# Shaping a nanobody against a Neisseria transferrin binding protein-like solute binding protein

Target, a transferrin binding protein-like solute binding protein from Neisseria, possibly a single domain: MTGEQKSYDFVLGDITPTSGSHAVPTSGTATYSGLSLISNIGGGAWSQGTSRFDVDFGRKTINGIVSTSPYTLNLSGNIDGASFNGDKDGISMKGNFYGPNAAELGGVFKGSAIEGDITNFTGSFGAKKQ

Starting nanobody, numbered sequentially along the chain: QVQLVESGGGLVQAGGSLRLSCAASGFTFSLSSFHWYRQAPGKEREWVAAILPAFDDTHYADSVKGRFTISRDNAKNTVYLQMNSLKPEDTAVYYCNVHPITRSGRVEDYWGQGTQVTVSS

Here is the predicted structure of the unmutated complex.
């Protein structure tokens, strides 16, 4: 199999600064919408889906939903500067805000379910402030 | 643009070692997951190993666990597969595969062109 090239506007910009006029907000909330990708570790097919995140800059929380058939995965974490991370229900995530005033966010996750259907998943997401 | 270039394959005697490299460019290395796959003639492609750089996490197929080690060098944007105690059944074309992080309306996975590993008995 040869490598396939497609033109993406994917390369996330600079990480959002933590001080100055374009820094990560310190109050208020925002909703972000975008895409996701998930695959099984161990050779499963990848699936493309959507992502949505609710961010509370005052409380420094981020909660998201990644929706890919047949999965809906909940992501949760806390903001630290321009980064965020969390662990909830066996799913870990890490990411950053990008662009001025946290215009975008992006990151990765992995699933390590204790029971049943989801074990050893990994994925990524990218989303733009609405 | 995303590029993946594998190298390091060759002919080796059973019990020997090889180190494969996958040089990556055109995407954010630390936020992507990387996989090695292999395909022997007449067989289906088989997953071998994965590294998730953001989590410093590695996974292996049972058939290679304890013999193969996946690793990375962030400064060189390169993923490695160290293959020790090689067996004739490890003979295959080895492919690097990546799922880069996305932020716009298009997503895909990428594959390198592969590097041949031949293990003689």
């Amino acid at each position: 199999m040869t490598g396939e090239q497609k033109s993406y506007d994917f390369v996330l910009g600079d990480i959002t600064p933590t001080s100055g006029s374009h820094a990560v907000p310190t109050s208020g909330t925002a909703t972000y919408s975008g895409l996701s990708l998930i695959s099984n570790i161990g050779g499963g097919a990848w699936s493309q889906g959507t992502s949505r995140f609710d961010v509370d800059f005052g409380r420094k929380t981020i909660n998201g939903i990644v929706s890919t058939s047949p999965y809906t995965l909940n992501l949760s974490g806390n903001i630290d500067g321009a980064s965020f991370n969390g662990d909830k229900d066996g799913i870990s995530m890490k990411g950053n805000f990008y662009g001025p005033n946290a215009a975008e966010l992006g990151g990765v996750f992995k699933g390590s379910a204790i029971e049943g259907d989801i074990t050893n998943f990994t994925g990524s997401f990218g989303a733009k402030k609405q | 643009q995303v590029q993946l270039v594998e190298s390091g394959g060759g002919l080796v005697q059973a019990g020997g070692s090889l180190r494969l490299s996958c040089a990556a460019s055109g995407f954010t290395f630390s936020l992507s997951s990387f996989h090695w796959y292999r395909q022997a003639p007449g067989k289906e492609r088989e997953w071998v190993a994965a590294i998730l750089p953001a989590f410093d996490d590695t996974h292996y197929a049972d058939s290679v666990k304890g013999r193969f080690t996946i690793s990375r060098d962030n400064a060189k944007n390169t993923v490695y597969l160290q293959m020790n105690s090689l067996k004739p059944e490890d003979t295959a074309v080895y492919y690097c595969n990546v799922h880069p992080i996305t932020r716009s309306g298009r997503v895909e996975d990428y594959w390198g062109q592969g590097t041949q590993v031949t293990v003689s008995s």

Every structure here is a computer model, and every binding outcome is a prediction drawn from those models, not a measurement.

## Round 1

The binder receives histidine in place of Arg103, a CDR3 residue that forms a salt bridge with target Glu104. The modelled interface deteriorates, and the starting design stays. The pose shifts and binder His35 meets target Trp46, but His103 only grazes target Ser7, Asp9 and Val11, apparently finding nothing to replace the salt bridge.

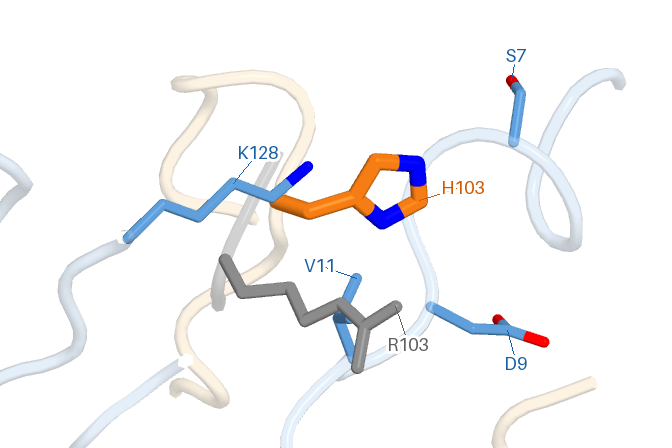
Histidine (orange) in place of Arg103 (gray, overlaid on the new pose), with target Ser7, Asp9 and Val11 (blue). The close-ups each come from a single predicted structure, whose polar contacts are dashed; a bond that most other predictions lack is treated as absent in the text.

## Round 2

This round puts isoleucine in place of Gly26, aspartate in place of Leu52 and aspartate in place of Glu108. Gly26 has no steady contact, Leu52 in CDR2 rests on target Lys110 and Thr122, and Glu108 lies against target Lys6. The set is predicted to be strongly deleterious, with no reliable pose. Putting a charge where leucine packed may be costly, though no mutation is isolated.

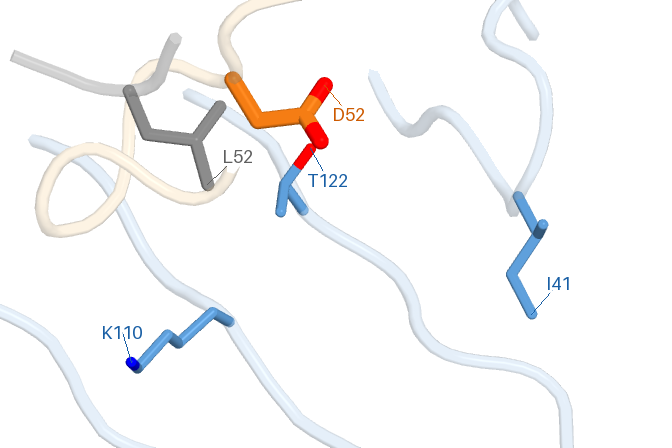
Aspartate in place of Leu52, with target Ile41, Lys110 and Thr122.

## Round 3

Next comes glutamate in place of Asp57, the CDR2 salt-bridge partner of target Lys110. The modelled interface deteriorates sharply, and the binder can no longer be placed with confidence. Since the charge is unchanged, the extra methylene probably spoils the geometry.

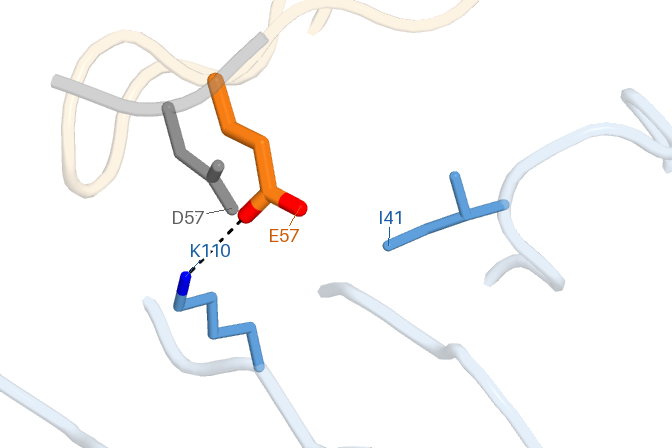
Glutamate in place of Asp57, with target Ile41 and Lys110.

## Round 4

The binder takes histidine in place of Phe55, alanine in place of His59 and serine in place of Thr102. Phe55 lies across the target strands at Ser92, Met93, Lys94, Val108, Phe109 and Lys110. His59 contacts target Ile41, while Thr102 only brushes the surface near target Phe125. The predicted effect is severely deleterious, leaving the pose uncertain. A smaller, polar ring at 55 is a plausible cause, but the other mutations may contribute.

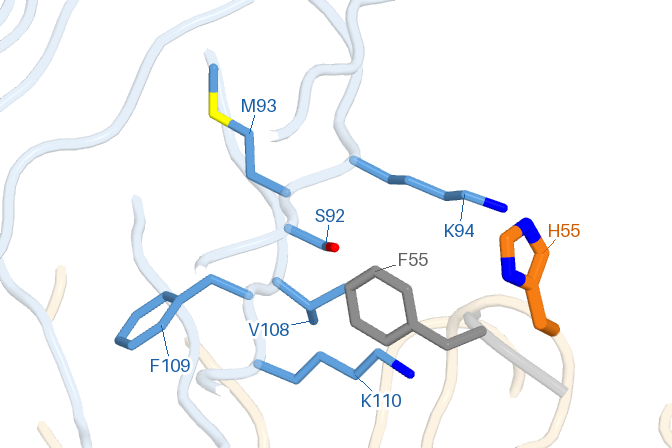
Histidine in place of Phe55, overlaid on the earlier pose, with target Ser92 to Lys94 and Val108 to Lys110.

## Round 5

CDR3 gets alanine in place of Pro100, which skims target Leu37 and Ser124, and asparagine in place of Asp109, which leans on target Trp46. The modelled interface deteriorates badly, and no convincing pose emerges. Altered loop stiffness or the lost charge could matter; the contacts do not say which.

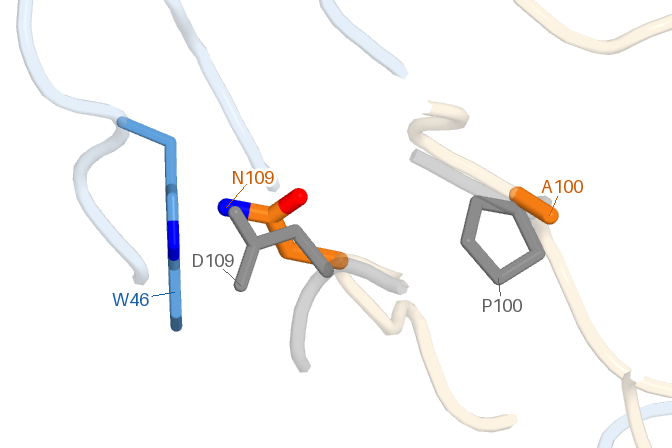
Alanine in place of Pro100 and asparagine in place of Asp109, overlaid on the earlier pose, with target Trp46.

## Round 6

Also in CDR3, this round tries serine in place of Ile101, lightly touching target Phe10 and Ser124, and glutamine in place of Glu108, beside target Lys6. Together they are predicted to be highly deleterious, again without a dependable pose. Losing either a hydrophobic side chain or an acid near lysine might be responsible.

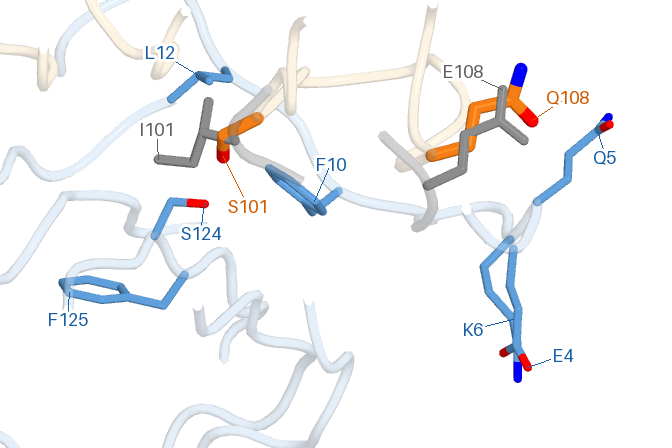
Serine in place of Ile101 and glutamine in place of Glu108, with target Lys6, Phe10 and Ser124.

## Round 7

The sole mutation is isoleucine in place of Phe55, the binder ring spanning the strands around target Lys94 and Val108. The modelled interface deteriorates greatly and the placement becomes unreliable. Hydrophobicity alone seems insufficient: read alongside round 4, this suggests a need for a broad, flat, nonpolar ring.

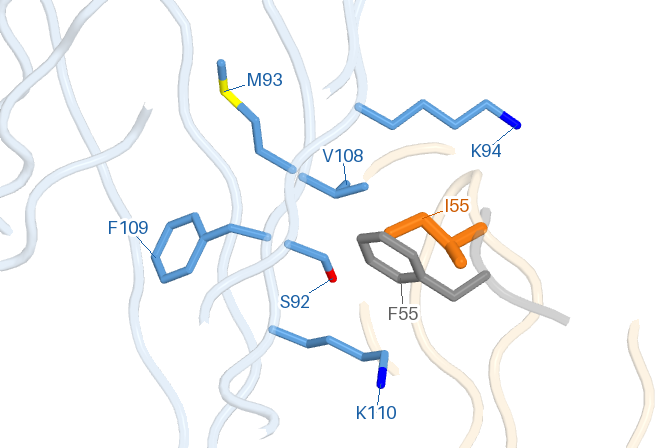
Isoleucine in place of Phe55, with target Ser92 to Lys94 and Val108 to Lys110.

## Round 8

Still on the starting design, CDR3 takes serine in place of Pro100, valine in place of Ile101 and histidine in place of Arg103. The first two old residues make only glancing contacts around target Ser124, and the arginine pairs with target Glu104. The modelled interface improves, making this the best design so far.

The pose shifts. Ser100 stays peripheral, but Val101 settles onto target Leu35, Ser36, Leu37, Ser124 and Phe125, with a backbone hydrogen bond to Ser124. His103 lies against target Tyr98 and hydrogen-bonds to Glu104. Histidine alone was unfavorable in round 1, so its value probably depends on how its neighbors seat the loop.

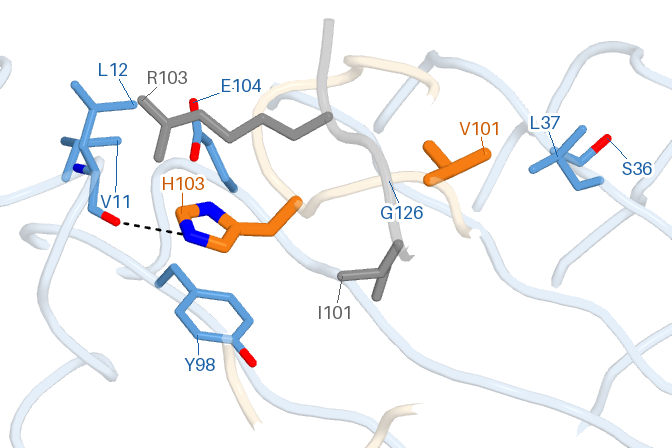
Valine in place of Ile101 and histidine in place of Arg103, with target Ser36, Leu37, Tyr98 and Glu104.

## Round 9

In CDR1, the mutation is asparagine in place of Ser33, which has no steady partner. It is predicted to be beneficial and is carried forward. Asn33 hydrogen-bonds to target Thr122, presumably because the longer amide spans a gap that serine cannot. The gain comes despite binder Phe55 losing contact with target Lys94.

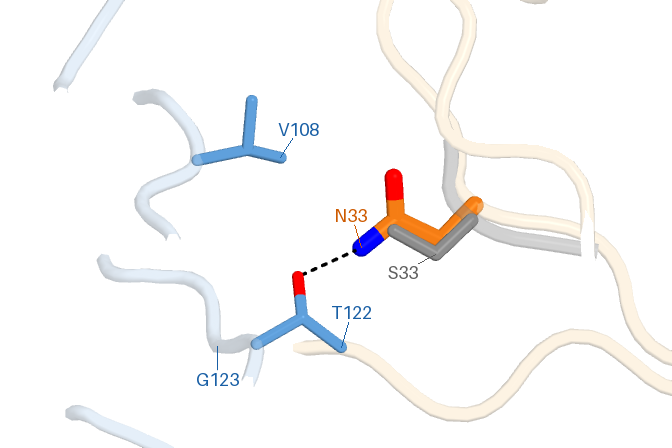
Asparagine in place of Ser33, with target Val108, Thr122 and Gly123.

## Round 10

This round introduces serine in place of Ala50, at the edge of target Ile41, and valine in place of Tyr110, which by now has no steady target contact. The modelled interface improves, and both are kept. Neither gains a contact itself. Instead, in CDR1, Thr28 hydrogen-bonds to target Tyr98 and Leu31 meets target Lys94 and Gly95, suggesting an indirect effect.

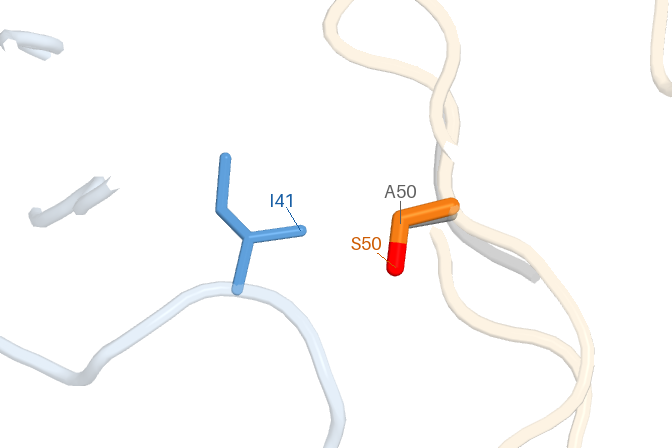
Serine in place of Ala50, with target Ile41.

## Round 11

The binder gets tyrosine in place of Leu31, which covers target Lys94, Gly95 and Asn96, and arginine in place of His103, which contacts target Gly13, Tyr98 and Glu104. The pair is predicted to be deleterious, so the round 10 design stands. Arg103 regains the Glu104 salt bridge but leaves Gly13, and Tyr31 trades Asn96 for target Val108. Binder Thr28 loses its hydrogen bond, and Asp57 no longer packs against target Lys110. These losses may outweigh the restored charge pair.

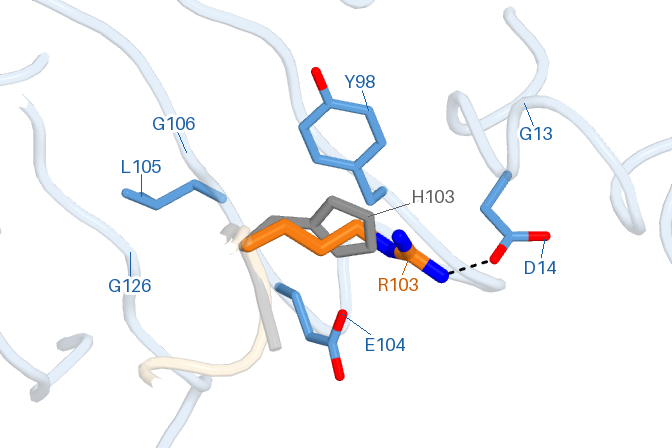
Arginine in place of His103, with target Gly13, Tyr98 and Glu104.

## Round 12

Here we have arginine in place of Ser50, threonine in place of Val101 and leucine in place of Gly105. Ser50 grazes target Ile41, Val101 sits on the Leu35, Leu37 and Phe125 patch, and Gly105 skims target Leu35 and Gly126. The modelled interface deteriorates steeply, and the set is dropped.

Arg50 reaches target Thr122, and Leu105 reaches target Gly126 to Lys128. Thr101 hydrogen-bonds to the Phe125 backbone but packs only against Leu37, while binder His103 loses its Glu104 bond. A hydroxyl may suit this nonpolar patch poorly, or the added bulk may displace the loops.

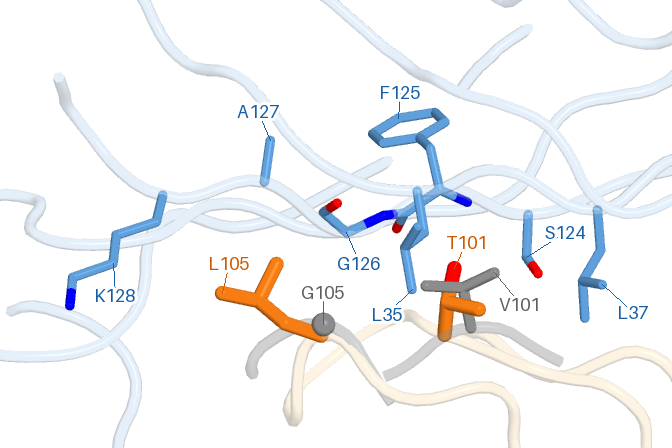
Threonine in place of Val101 and leucine in place of Gly105, with target Leu35, Leu37 and Ser124 to Lys128.

## Round 13

The only mutation is valine in place of Leu31, the CDR1 residue over target Lys94 to Asn96. The prediction is that it is deleterious, and leucine stays. Val31 merely brushes target Asn96, Tyr98 and Val108, and binder Thr28 loses its bond to Tyr98. Valine is probably too short to lie over Gly95, where the lack of a side chain leaves room to fill.

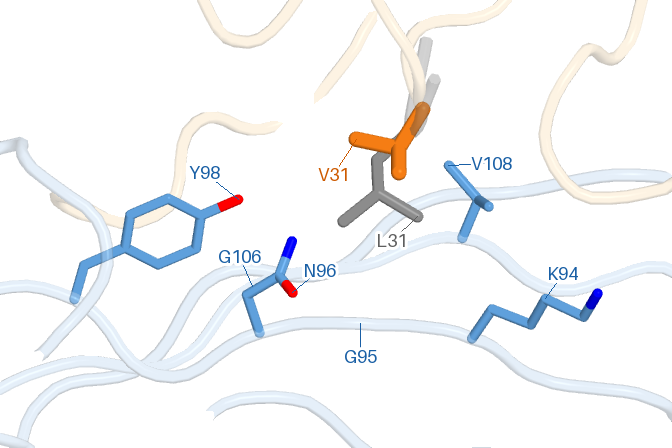
Valine in place of Leu31, with target Lys94, Gly95, Asn96 and Tyr98.

## Round 14

This round combines valine in place of Thr28, which hydrogen-bonds to target Tyr98, with valine in place of Pro53, a CDR2 residue with no steady contact. The modelled interface improves, giving a new best design so far. Val28 packs against Tyr98, so the hydrogen bond is dispensable here. Val53 remains out of contact, while binder Leu31 and Val101 give up packing on target Asn96 and Ser124, respectively. The benefit could come from nonpolar contact with the ring or from replacing the proline.

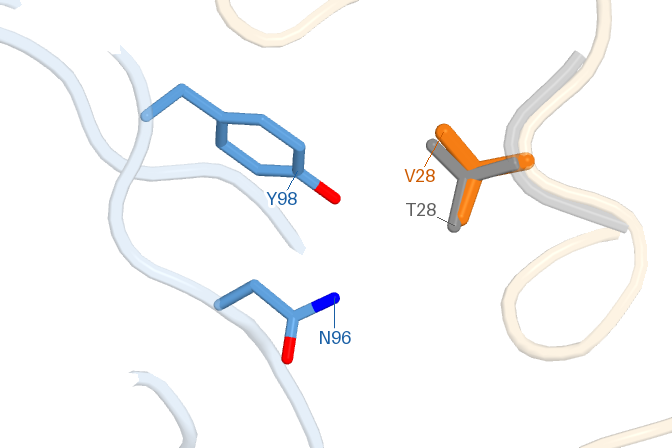
Valine in place of Thr28, with target Asn96 and Tyr98.

## Round 15

The mutations are aspartate in place of His35, glutamate in place of Leu52 and histidine in place of Val101. The old residues rest, respectively, on target Trp46, on Lys110 and Thr122, and on the patch around Leu37. The combination is predicted to be strongly deleterious and is discarded.

Asp35 nearly loses Trp46, and Glu52 keeps only Thr122. His101 leaves its patch for target Tyr98, Gly106 and Gly107, and binder His103 loses its Glu104 bond. Weakened packing at several sites probably adds up.

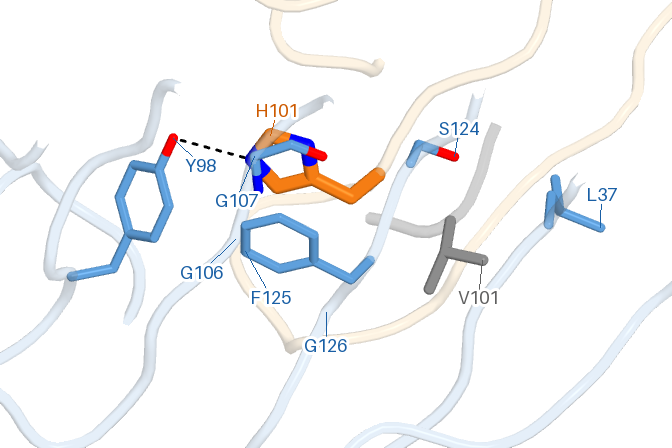
Histidine in place of Val101, with target Leu37, Tyr98, Gly106 and Gly107.

## Round 16

CDR3 receives leucine in place of Val101, whose backbone bonds to target Ser124, and isoleucine in place of His103, which bonds to target Glu104. The modelled interface deteriorates, and neither is kept. Leu101 covers the same patch and Ile103 touches Tyr98 and Glu104, but both hydrogen bonds disappear, as does the contact of binder His35 with target Trp46. Packing alone seems not to compensate.

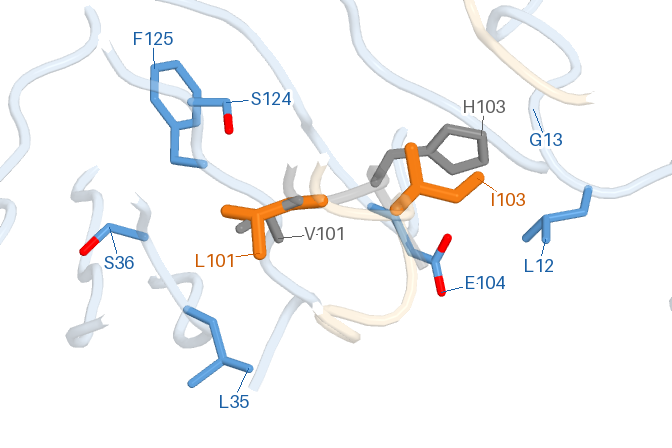
Leucine in place of Val101 and isoleucine in place of His103, with target Leu35, Glu104, Ser124 and Phe125.

## Round 17

CDR1 takes phenylalanine in place of Leu31, on target Lys94 and Gly95, and leucine in place of Asn33, the partner of target Thr122. The predicted effect is deleterious, so the round 14 design remains. Phe31 spreads onto target Asn96, Gly107 and Val108, but Leu33 cannot hydrogen-bond and only grazes Ser39 and Thr122. At target Trp46, binder His35 loses its packing and His99 its hydrogen bond. The wider ring contact apparently fails to repay these losses.

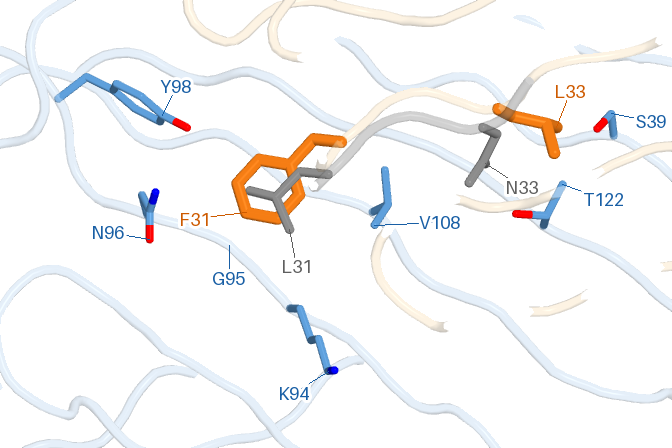
Phenylalanine in place of Leu31 and leucine in place of Asn33, with target Lys94 to Asn96, Val108 and Thr122.

## The best design and what the target wants

The overall best is the round 14 design, carrying Val28, Asn33, Ser50, Val53, Ser100, Val101, His103 and Val110. Its interface is confidently modelled and predicted to be far better than the starting one.

Final nanobody: QVQLVESGGGLVQAGGSLRLSCAASGFVFSLSNFHWYRQAPGKEREWVASILVAFDDTHYADSVKGRFTISRDNAKNTVYLQMNSLKPEDTAVYYCNVHSVTHSGRVEDVWGQGTQVTVSS

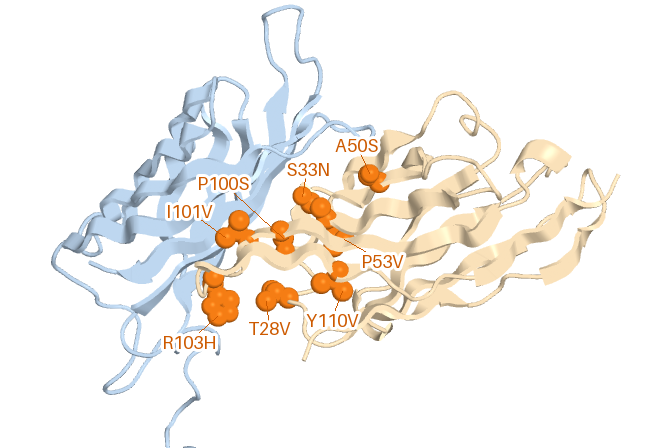
The final complex, with the target pale blue, the binder pale orange and the mutated side chains as orange spheres.

In CDR2, the predictions favor Phe55 flat across the target strands, with Leu52 and a short acid, Asp57, at target Lys110. In CDR1, they favor leucine at 31 over target Gly95 and asparagine at 33 for Thr122, and they accept valine at 28 against Tyr98. In CDR3, they favor a compact hydrophobic residue at 101 on the Leu35, Leu37 and Phe125 patch, its backbone bonded to Ser124, together with histidine at 103 bridging Tyr98 and Glu104. Binder His35 and His99 meet target Trp46, while Trp47 and His59 cover the loop from target Ile41 to Gly43.

The clearest changes to avoid are lengthening Asp57, removing the ring at 55 and shortening Leu31. Acids at 52, polar residues at 101 and aromatics at 31 also fare poorly in the models, though only ever tested alongside other mutations. Extra contacts are generally not favored when they come at the cost of the hydrogen bonds to target Glu104, Thr122 or Ser124.